# Tuning a nanobody against phosphoribosyl-ATP pyrophosphohydrolase

The target is phosphoribosyl-ATP pyrophosphohydrolase, an enzyme of histidine biosynthesis, from Actinomadura soli. The site is a largely helical surface that mixes charged and hydrophobic side chains, with loops along its edges. Our binder is a nanobody of 118 residues.

Target sequence: MDDETPPAGMFDEALALVRDFHAAKQLLISDCPAVPESKREVERLAGDIEQEAAEVAEAIRLGDIEKSAREICDLLYITFGAAISLGLPLDRLFARVHESNMTKESVAPVEGVSQKPHKGRRFREPVLADILAPSQRP

Starting nanobody: QVQLQESGGGLVQAGGSLRLSCAGSGRTDSISSMAWFRQAPGKEREFVSSILLRSGITVYRDSVKGRFTIARDNAANAVYLQMNSLKPEDTAVYYCAARAGGARTIYWGQGTQVTVSS

Here is the predicted structure of the unmutated complex.
């Protein structure tokens, strides 16, 4: 009996939507983790992310909550798109990154301002290599 | 394992209509979307339309938008593709797909031929 139907992933509907957007608009979809050979494609992927991240930061600095909400969604959409173009199994990768982040040490706020957690003595880097390796099929 | 049964293909004159059906059976509890793809002779299989089973959101290839409508049966894991205003370039084998894992895992039907003559 073949029991290989995958369990439900945390991003299933979002990834399906953005994958179908790529298919409908003839954008890059990859089935295995890989960086595109085309330098133009690499620069386009990286540049789209840089532009949207800057727009999120600008909206937040302006105190514009409506624009911030829109730009955060655009950044999510673009980064889901990048995962699809790079062939990344994002659900599994994200879970591993979360596990790693939870090994960071908290830092008390300074004058009411949140502080970025830091990599303390018990910090462990995320282990991603097994997820990124090509799978073997029978 | 998921099994899919397509029906509704055939020969039709340009401007005509066809309705494709796809019924799924087996282990369907992890299927999150259904889709239609098509493949013309000598060409790569291409996306036509999809529907997310939970949210109901649909996506269409630009060349079929406004002419084709994807819809689900209220009984889960069944999907239809209404094809109106058919053109000779719509001629292809149409495949139903049941998808899991953010559409990375795809179960294919055997396909149904659609032929549009002018």
């Amino acid at each position: 009996m073949d029991d290989e139907t995958p369990p439900a992933g945390m991003f299933d509907e979002a990834l399906a939507l953005v994958r179908d957007f790529h298919a409908a608009k003839q954008l890059l979809i990859s089935d295995c983790p890989a960086v595109p050979e085309s330098k133009r494609e690499v620069e386009r992927l990286a540049g789209d992310i840089e532009q949207e991240a800057a727009e999120v930061a600008e909206a937040i600095r302006l105190g514009d909550i409506e624009k911030s909400a829109r730009e955060i969604c655009d950044l999510l959409y673009i980064t889901f798109g990048a995962a699809i173009s790079l062939g990344l199994p994002l659900d599994r990768l994200f879970a591993r990154v979360h596990e790693s982040n939870m090994t960071k040490e908290s830092v008390a706020p300074v004058e009411g301002v949140s502080q970025k957690p830091h990599k303390g003595r018990r910090f462990r880097e995320p282990v991603l290599a097994d997820i990124l390796a090509p799978s073997q099929r029978p | 394992q998921v099994q899919l049964q397509e029906s509704g293909g055939g020969l039709v004159q340009a401007g005509g209509s066809l309705r494709l059906s796809c019924a799924g059976s087996g282990r369907t509890d992890s299927i999150s979307s259904m889709a239609w793809f098509r493949q013309a002779p000598g060409k790569e299989r291409e996306f036509v339309s999809s529907i997310l089973l939970r949210s109901g959101i649909t996506v269409y290839r630009d060349s079929v938008k406004g002419r084709f409508t994807i819809a689900r049966d209220n009984a889960a894991n069944a999907v239809y593709l209404q094809m109106n205003s058919l053109k000779p370039e719509d001629t292809a084998v149409y495949y139903c797909a049941a998808r899991a894992g953010g559409a990375r895992t795809i179960y294919w039907g055997q396909g149904t031929q659609v032929t549009v003559s002018s």

Numbering runs sequentially along each chain rather than following an antibody scheme. The structures and the changes in binding all come from computation, and no measurement has confirmed them.

In the starting model, the nanobody's CDR2 loop lies against target residues E13, L17 and D20, while its CDR3 loop reaches from that helix to the target's N-terminal tail. Each mutant is built on the best design so far, called the reference, and compared with it.

1. Is binding impaired by V to Y at position 59? This CDR2 valine rests against the target's D20. Yes, predicted binding is badly impaired, and the starting design remains the reference. The mutant has no reliable pose to inspect, but a tyrosine ring may be too large beside D20, where the binder's S50 and R99 also converge.

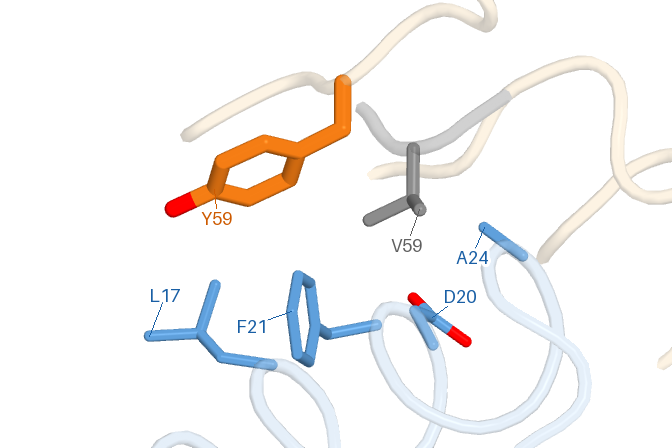
V to Y at position 59, with the old side chain in gray, the new one in orange, and target residues L17, D20, F21 and A24 in blue. Here and below, any dashes link polar atoms that lie close in one sampled model; the text follows the consensus of the predictions, so the two can differ.

2. Does G to H at position 101 improve recognition of the target? The glycine, in CDR3, only grazes the target's P6 and D12. No, predicted recognition worsens sharply, and the model cannot place the nanobody with confidence. The loop may need glycine's small size or backbone freedom here.

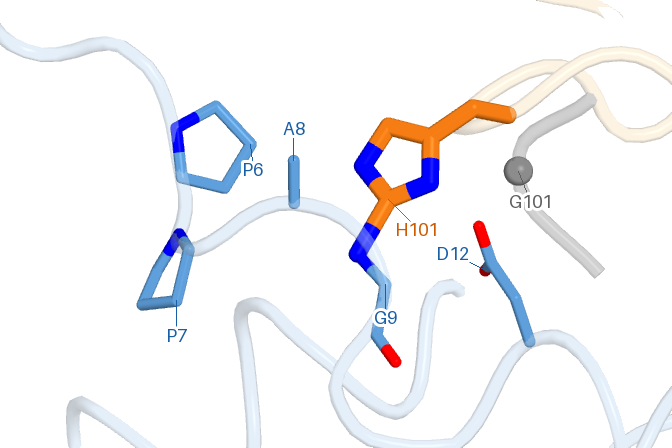
G to H at position 101, with the target's P6, P7, A8, G9 and D12.

3. Would you keep or drop a mutant with T to I at position 105 and Y to F at position 107? In CDR3, T105 leans on the target's P6, and Y107 hydrogen-bonds to its T5. Keep it; predicted binding improves, making this the reference. I105 still sits against P6, F107 only brushes the target's E4 and T5, and the binder's R104 loses a hydrogen bond to the backbone of target D31. Isoleucine plausibly suits the nonpolar proline ring, though either swap could be responsible.

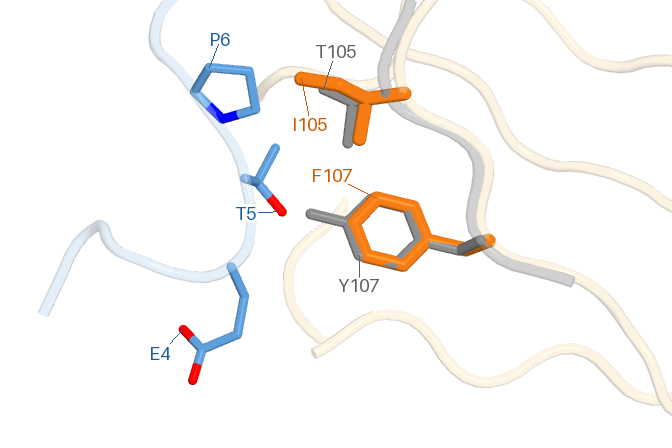
T to I at position 105 and Y to F at position 107, with the target's E4, T5 and P6.

4. Does G to R at position 102, with A to G at position 103, strengthen binding? In CDR3, G102 makes a backbone hydrogen bond to the target's D12, and A103 touches its A16. No, modelled binding gets weaker, so neither swap is kept. R102 reaches the target's L15 and P138, but the D12 bond goes and G103 makes little contact. Backbone hydrogen bonds also vanish between binder S30 and target P6, and between binder R54 and S55 and target E13, perhaps outweighing the new packing.

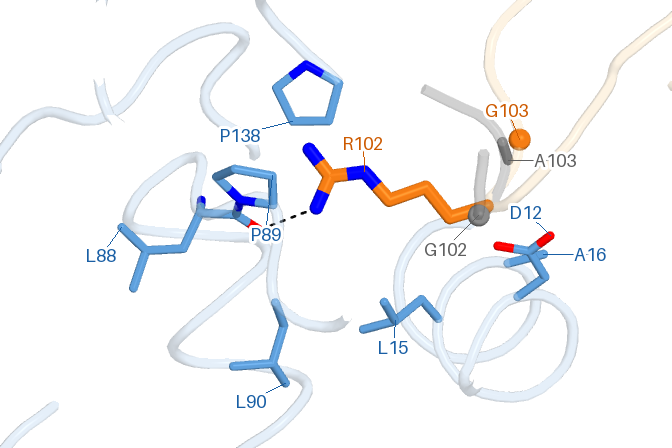
G to R at position 102 and A to G at position 103, with target residues including D12, L15, A16 and P138.

5. Is binding impaired by G to R at position 102 alone? Again, the glycine being replaced bonds through its backbone to the target's D12. Yes, the prediction is a large loss. R102 forms a salt bridge with the target's D91 and lies against its R92, yet the same bonds to D12, P6 and E13 disappear. The previous mutant suffers less, which suggests that a neighboring glycine helps the loop accommodate arginine.

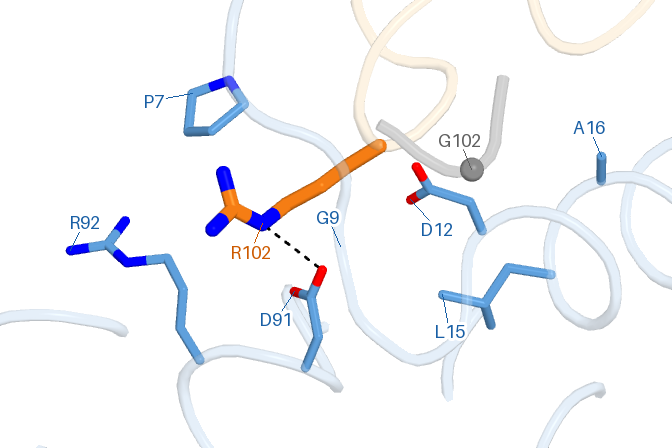
G to R at position 102, with target residues including D12, D91 and R92.

6. Do S to A at position 33 and G to F at position 102 improve recognition? S33, in CDR1, is in faint contact with the target's A16, while G102 holds its bond to target D12. No, computed recognition is far worse, with no dependable pose. A rigid ring might disrupt the CDR3 turn, but its effect cannot be separated from the loss of the serine.

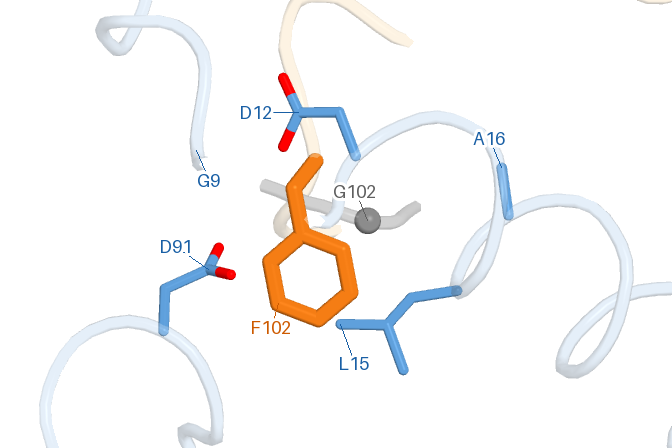
G to F at position 102, with the target's G9, D12, L15, A16 and D91.

7. Would you keep or drop R to W at position 27 combined with R to K at position 99? R27, in CDR1, hydrogen-bonds to the backbone of the target's M1, and R99, in CDR3, forms a salt bridge with its D20. Drop it; predicted binding suffers greatly, and the pose becomes uncertain. Lysine keeps the charge but may miss arginine's reach and hydrogen-bonding geometry. The tryptophan could also be to blame.

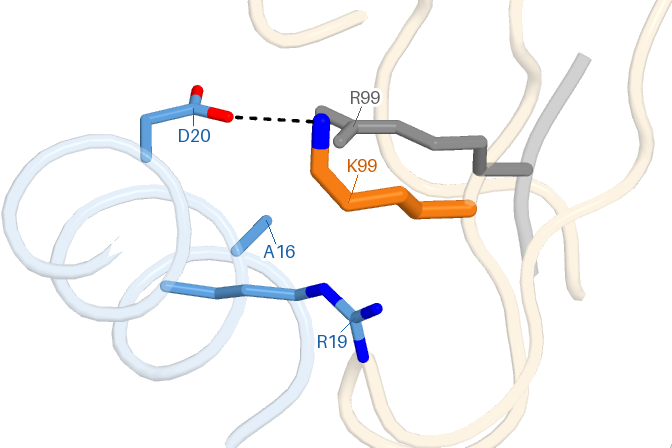
R to K at position 99, with the target's A16, R19 and D20.

8. Does A to K at position 103 strengthen binding? The small alanine nestles against the target's A16. No, binding is predicted to get much weaker. No trustworthy pose emerges, but a long, positive side chain would probably be crowded against the helix and repelled by the target's nearby R19.

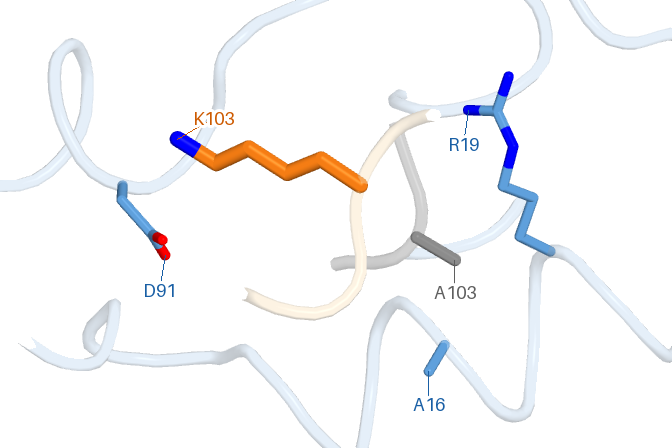
A to K at position 103, with the target's A16, R19 and D91.

9. Is binding impaired by R to W at position 104 plus F to V at position 107? In the reference, R104 lies along the target's R19, and F107 skims its E4 and T5. Yes, modelled binding is severely impaired. Removing one of two adjacent positive charges might seem helpful, but the mutant has no convincing pose, and the contacts do not reveal which swap does the damage.

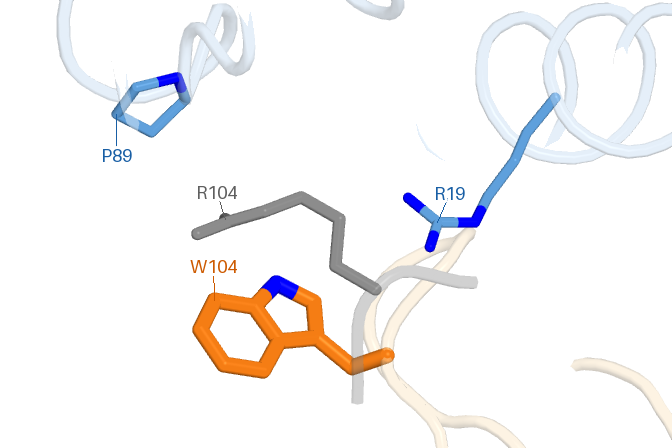
R to W at position 104, with the target's R19 and P89.

10. Does recognition improve with S to R at position 32, S to W at position 50 and R to Q at position 104? S32, in CDR1, lightly touches the target's D12 and E13; S50, in CDR2, hydrogen-bonds to its D20; and R104 rests on its R19. No, predicted recognition falls steeply, and the binder's placement is unclear. Tryptophan could break the D20 bond and crowd that spot, although all three swaps are suspects.

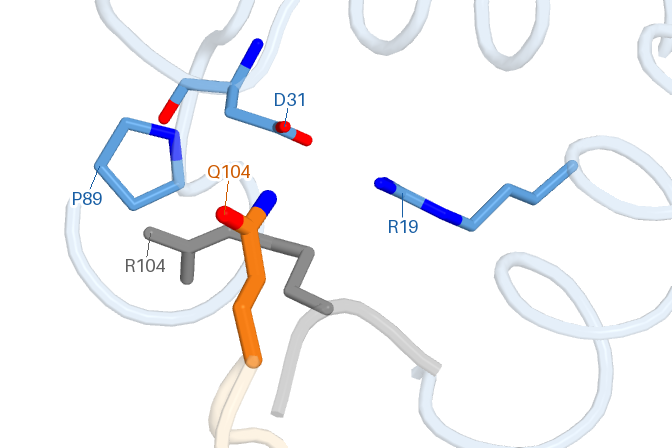
R to Q at position 104, laid onto the earlier design's pose, with the target's R19, D31 and P89.

11. Would you keep or drop the combination of S to V at position 32, G to R at position 102 and F to Y at position 107? S32 grazes the target's D12 and E13, G102 bonds to D12, and F107 just reaches the target's tail. Keep it; computed binding improves, and all three swaps enter the reference. V32 now packs against D12 and E13, R102 pairs with the target's D91 despite the like charge of neighboring R92, and the restored Y107 touches the tail lightly. The backbone bonds to P6 and E13 are lost again. Since R102 alone fares badly, the valine, the tyrosine or both apparently tip the balance.

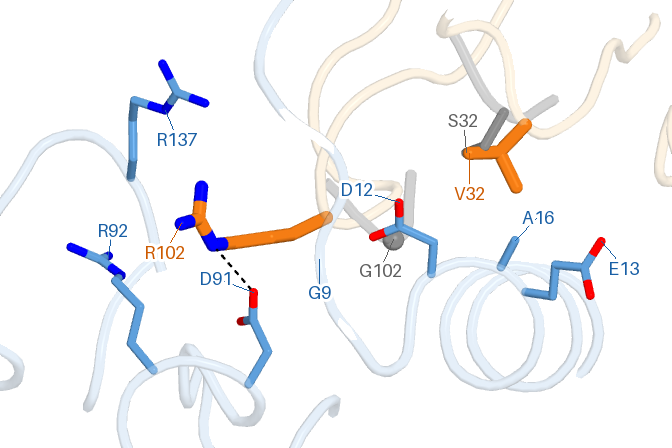
S to V at position 32 and G to R at position 102, with target residues including D12, E13, D91 and R92.

12. Does R to Y at position 99 strengthen binding? This arginine forms a salt bridge with the target's D20 but also presses against its positively charged R19. No, expected binding is far weaker, and no pose is credible. This single swap suggests that pairing with D20 is worth more than relief from R19, though the ring may also fit poorly.

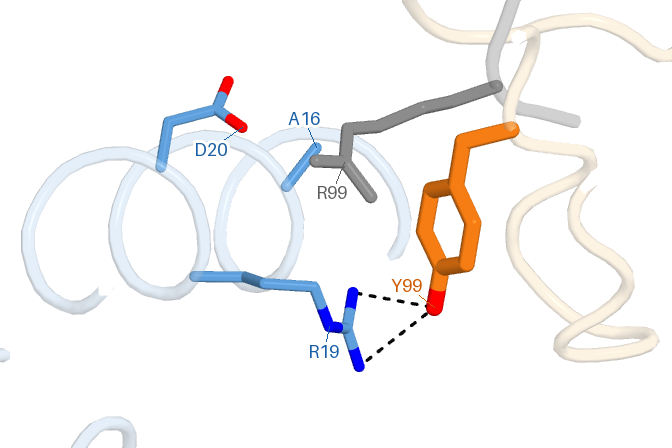
R to Y at position 99, with the target's A16, R19 and D20.

13. Is binding impaired by S to A at position 50 together with R to K at position 99? Both original residues engage the target's D20, by a hydrogen bond and a salt bridge respectively. Yes, it is predicted to be heavily impaired, leaving the pose in doubt. The swaps look conservative, but losing the hydroxyl while reshaping the positive group probably undoes a precise arrangement around D20.

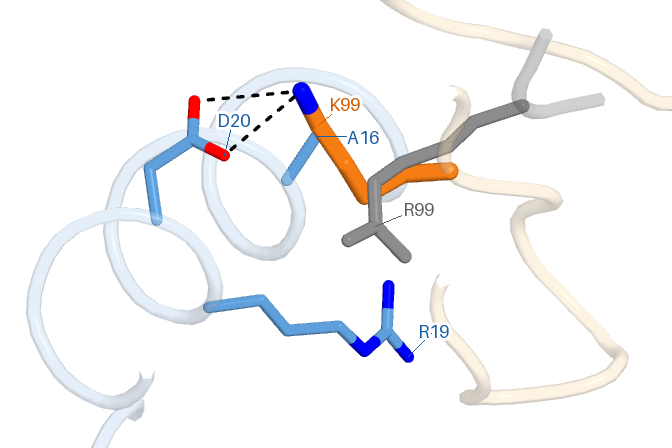
R to K at position 99, with target residues A16, R19 and D20.

14. Does A to G at position 103 improve recognition, now that R102 is in place? The alanine currently contacts the target's L15 and A16. Yes, predicted recognition improves, and this mutant becomes the reference. G103 itself touches little, but R102 gains a backbone hydrogen bond to target D12 and packing against L15, while the binder's R99 meets A16. Removing the methyl group seems to let the neighbors settle closer, consistent with the difference between mutants 4 and 5.

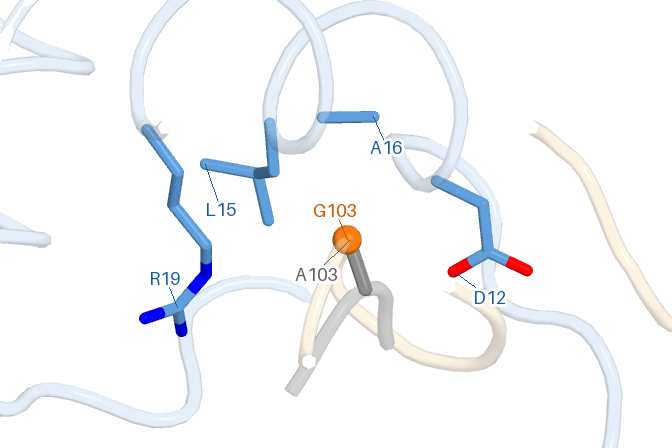
A to G at position 103, with the target's D12, L15, A16 and R19.

15. Would you keep or drop S to H at position 50 with R to W at position 102? S50 bonds to the target's D20. R102 has a salt bridge to target D91, hydrogen bonds to D12, R19 and R137, and packing that includes L15, P89 and P138. Drop it; modelled binding suffers badly, with no reliable pose. Both swaps put rings where well-connected polar residues sit, so either could plausibly upset the interface.

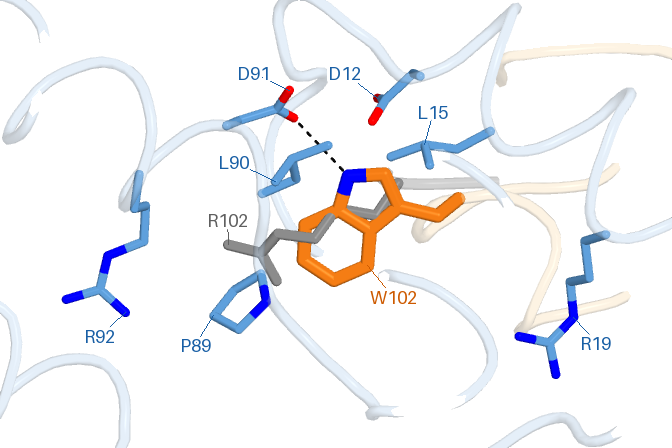
R to W at position 102, with target residues including D12, L15, R19, P89 and D91.

16. Does I to L at position 57 strengthen binding? This CDR2 isoleucine makes hydrophobic contact with the target's L17. Yes, binding is predicted to strengthen, and the swap is kept. L57 still meets L17, while the binder's S50 now packs against target D20 and its G103 gains a backbone hydrogen bond to target R19. Moving the side chain's branch point may let the nanobody seat more snugly.

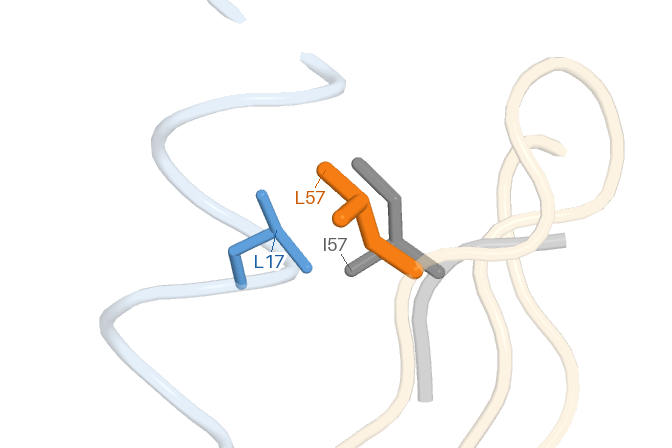
I to L at position 57, with the target's L17.

Mutant 16 is the best design overall, with predicted binding far better than at the start. It carries S to V at position 32, I to L at position 57, G to R at position 102, A to G at position 103 and T to I at position 105. Position 107 is back to tyrosine, and the interface is modelled with confidence.

Final nanobody: QVQLQESGGGLVQAGGSLRLSCAGSGRTDSIVSMAWFRQAPGKEREFVSSILLRSGLTVYRDSVKGRFTIARDNAANAVYLQMNSLKPEDTAVYYCAARAGRGRIIYWGQGTQVTVSS

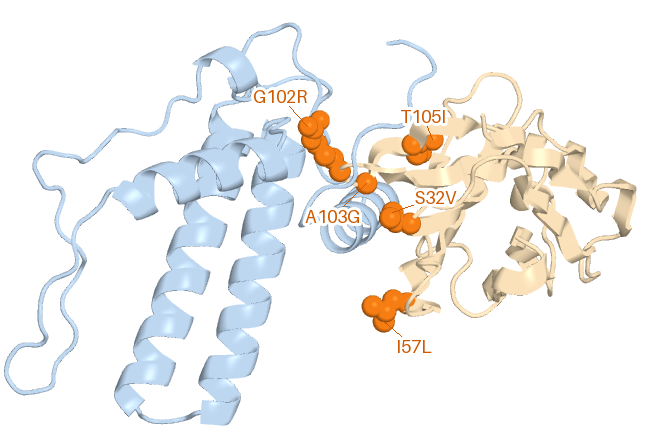
The whole final complex, with the target in pale blue, the binder in pale orange and the side chains that differ from the start as orange spheres.

So what does this target want from a binder? The predictions favor a precise polar grip on the target's D20, supplied by binder S50 and R99, with a compact valine at position 59. Around that center, the binder's L52 and L57 cover target L17. In the framework, which no mutant alters, F47 covers target A23 and A24, and D62 pairs with target K25.

In CDR3, the predictions favor an arginine at position 102 reaching the target's D91, flanked by glycines. That preference depends on context, since the arginine appears in improved designs only alongside binder V32 and Y107. At the target's tail, the final model has binder I106 against P6 and binder Y107 bonded to T5.

The predictions argue against tyrosine at binder positions 59 and 99, histidine at 101 and lysine at 103. Rings at 50 or 102 and lysine at 99 also look risky, though they appear only in combination with other swaps. Close to this helix, the models generally prefer modest changes in shape to large new rings.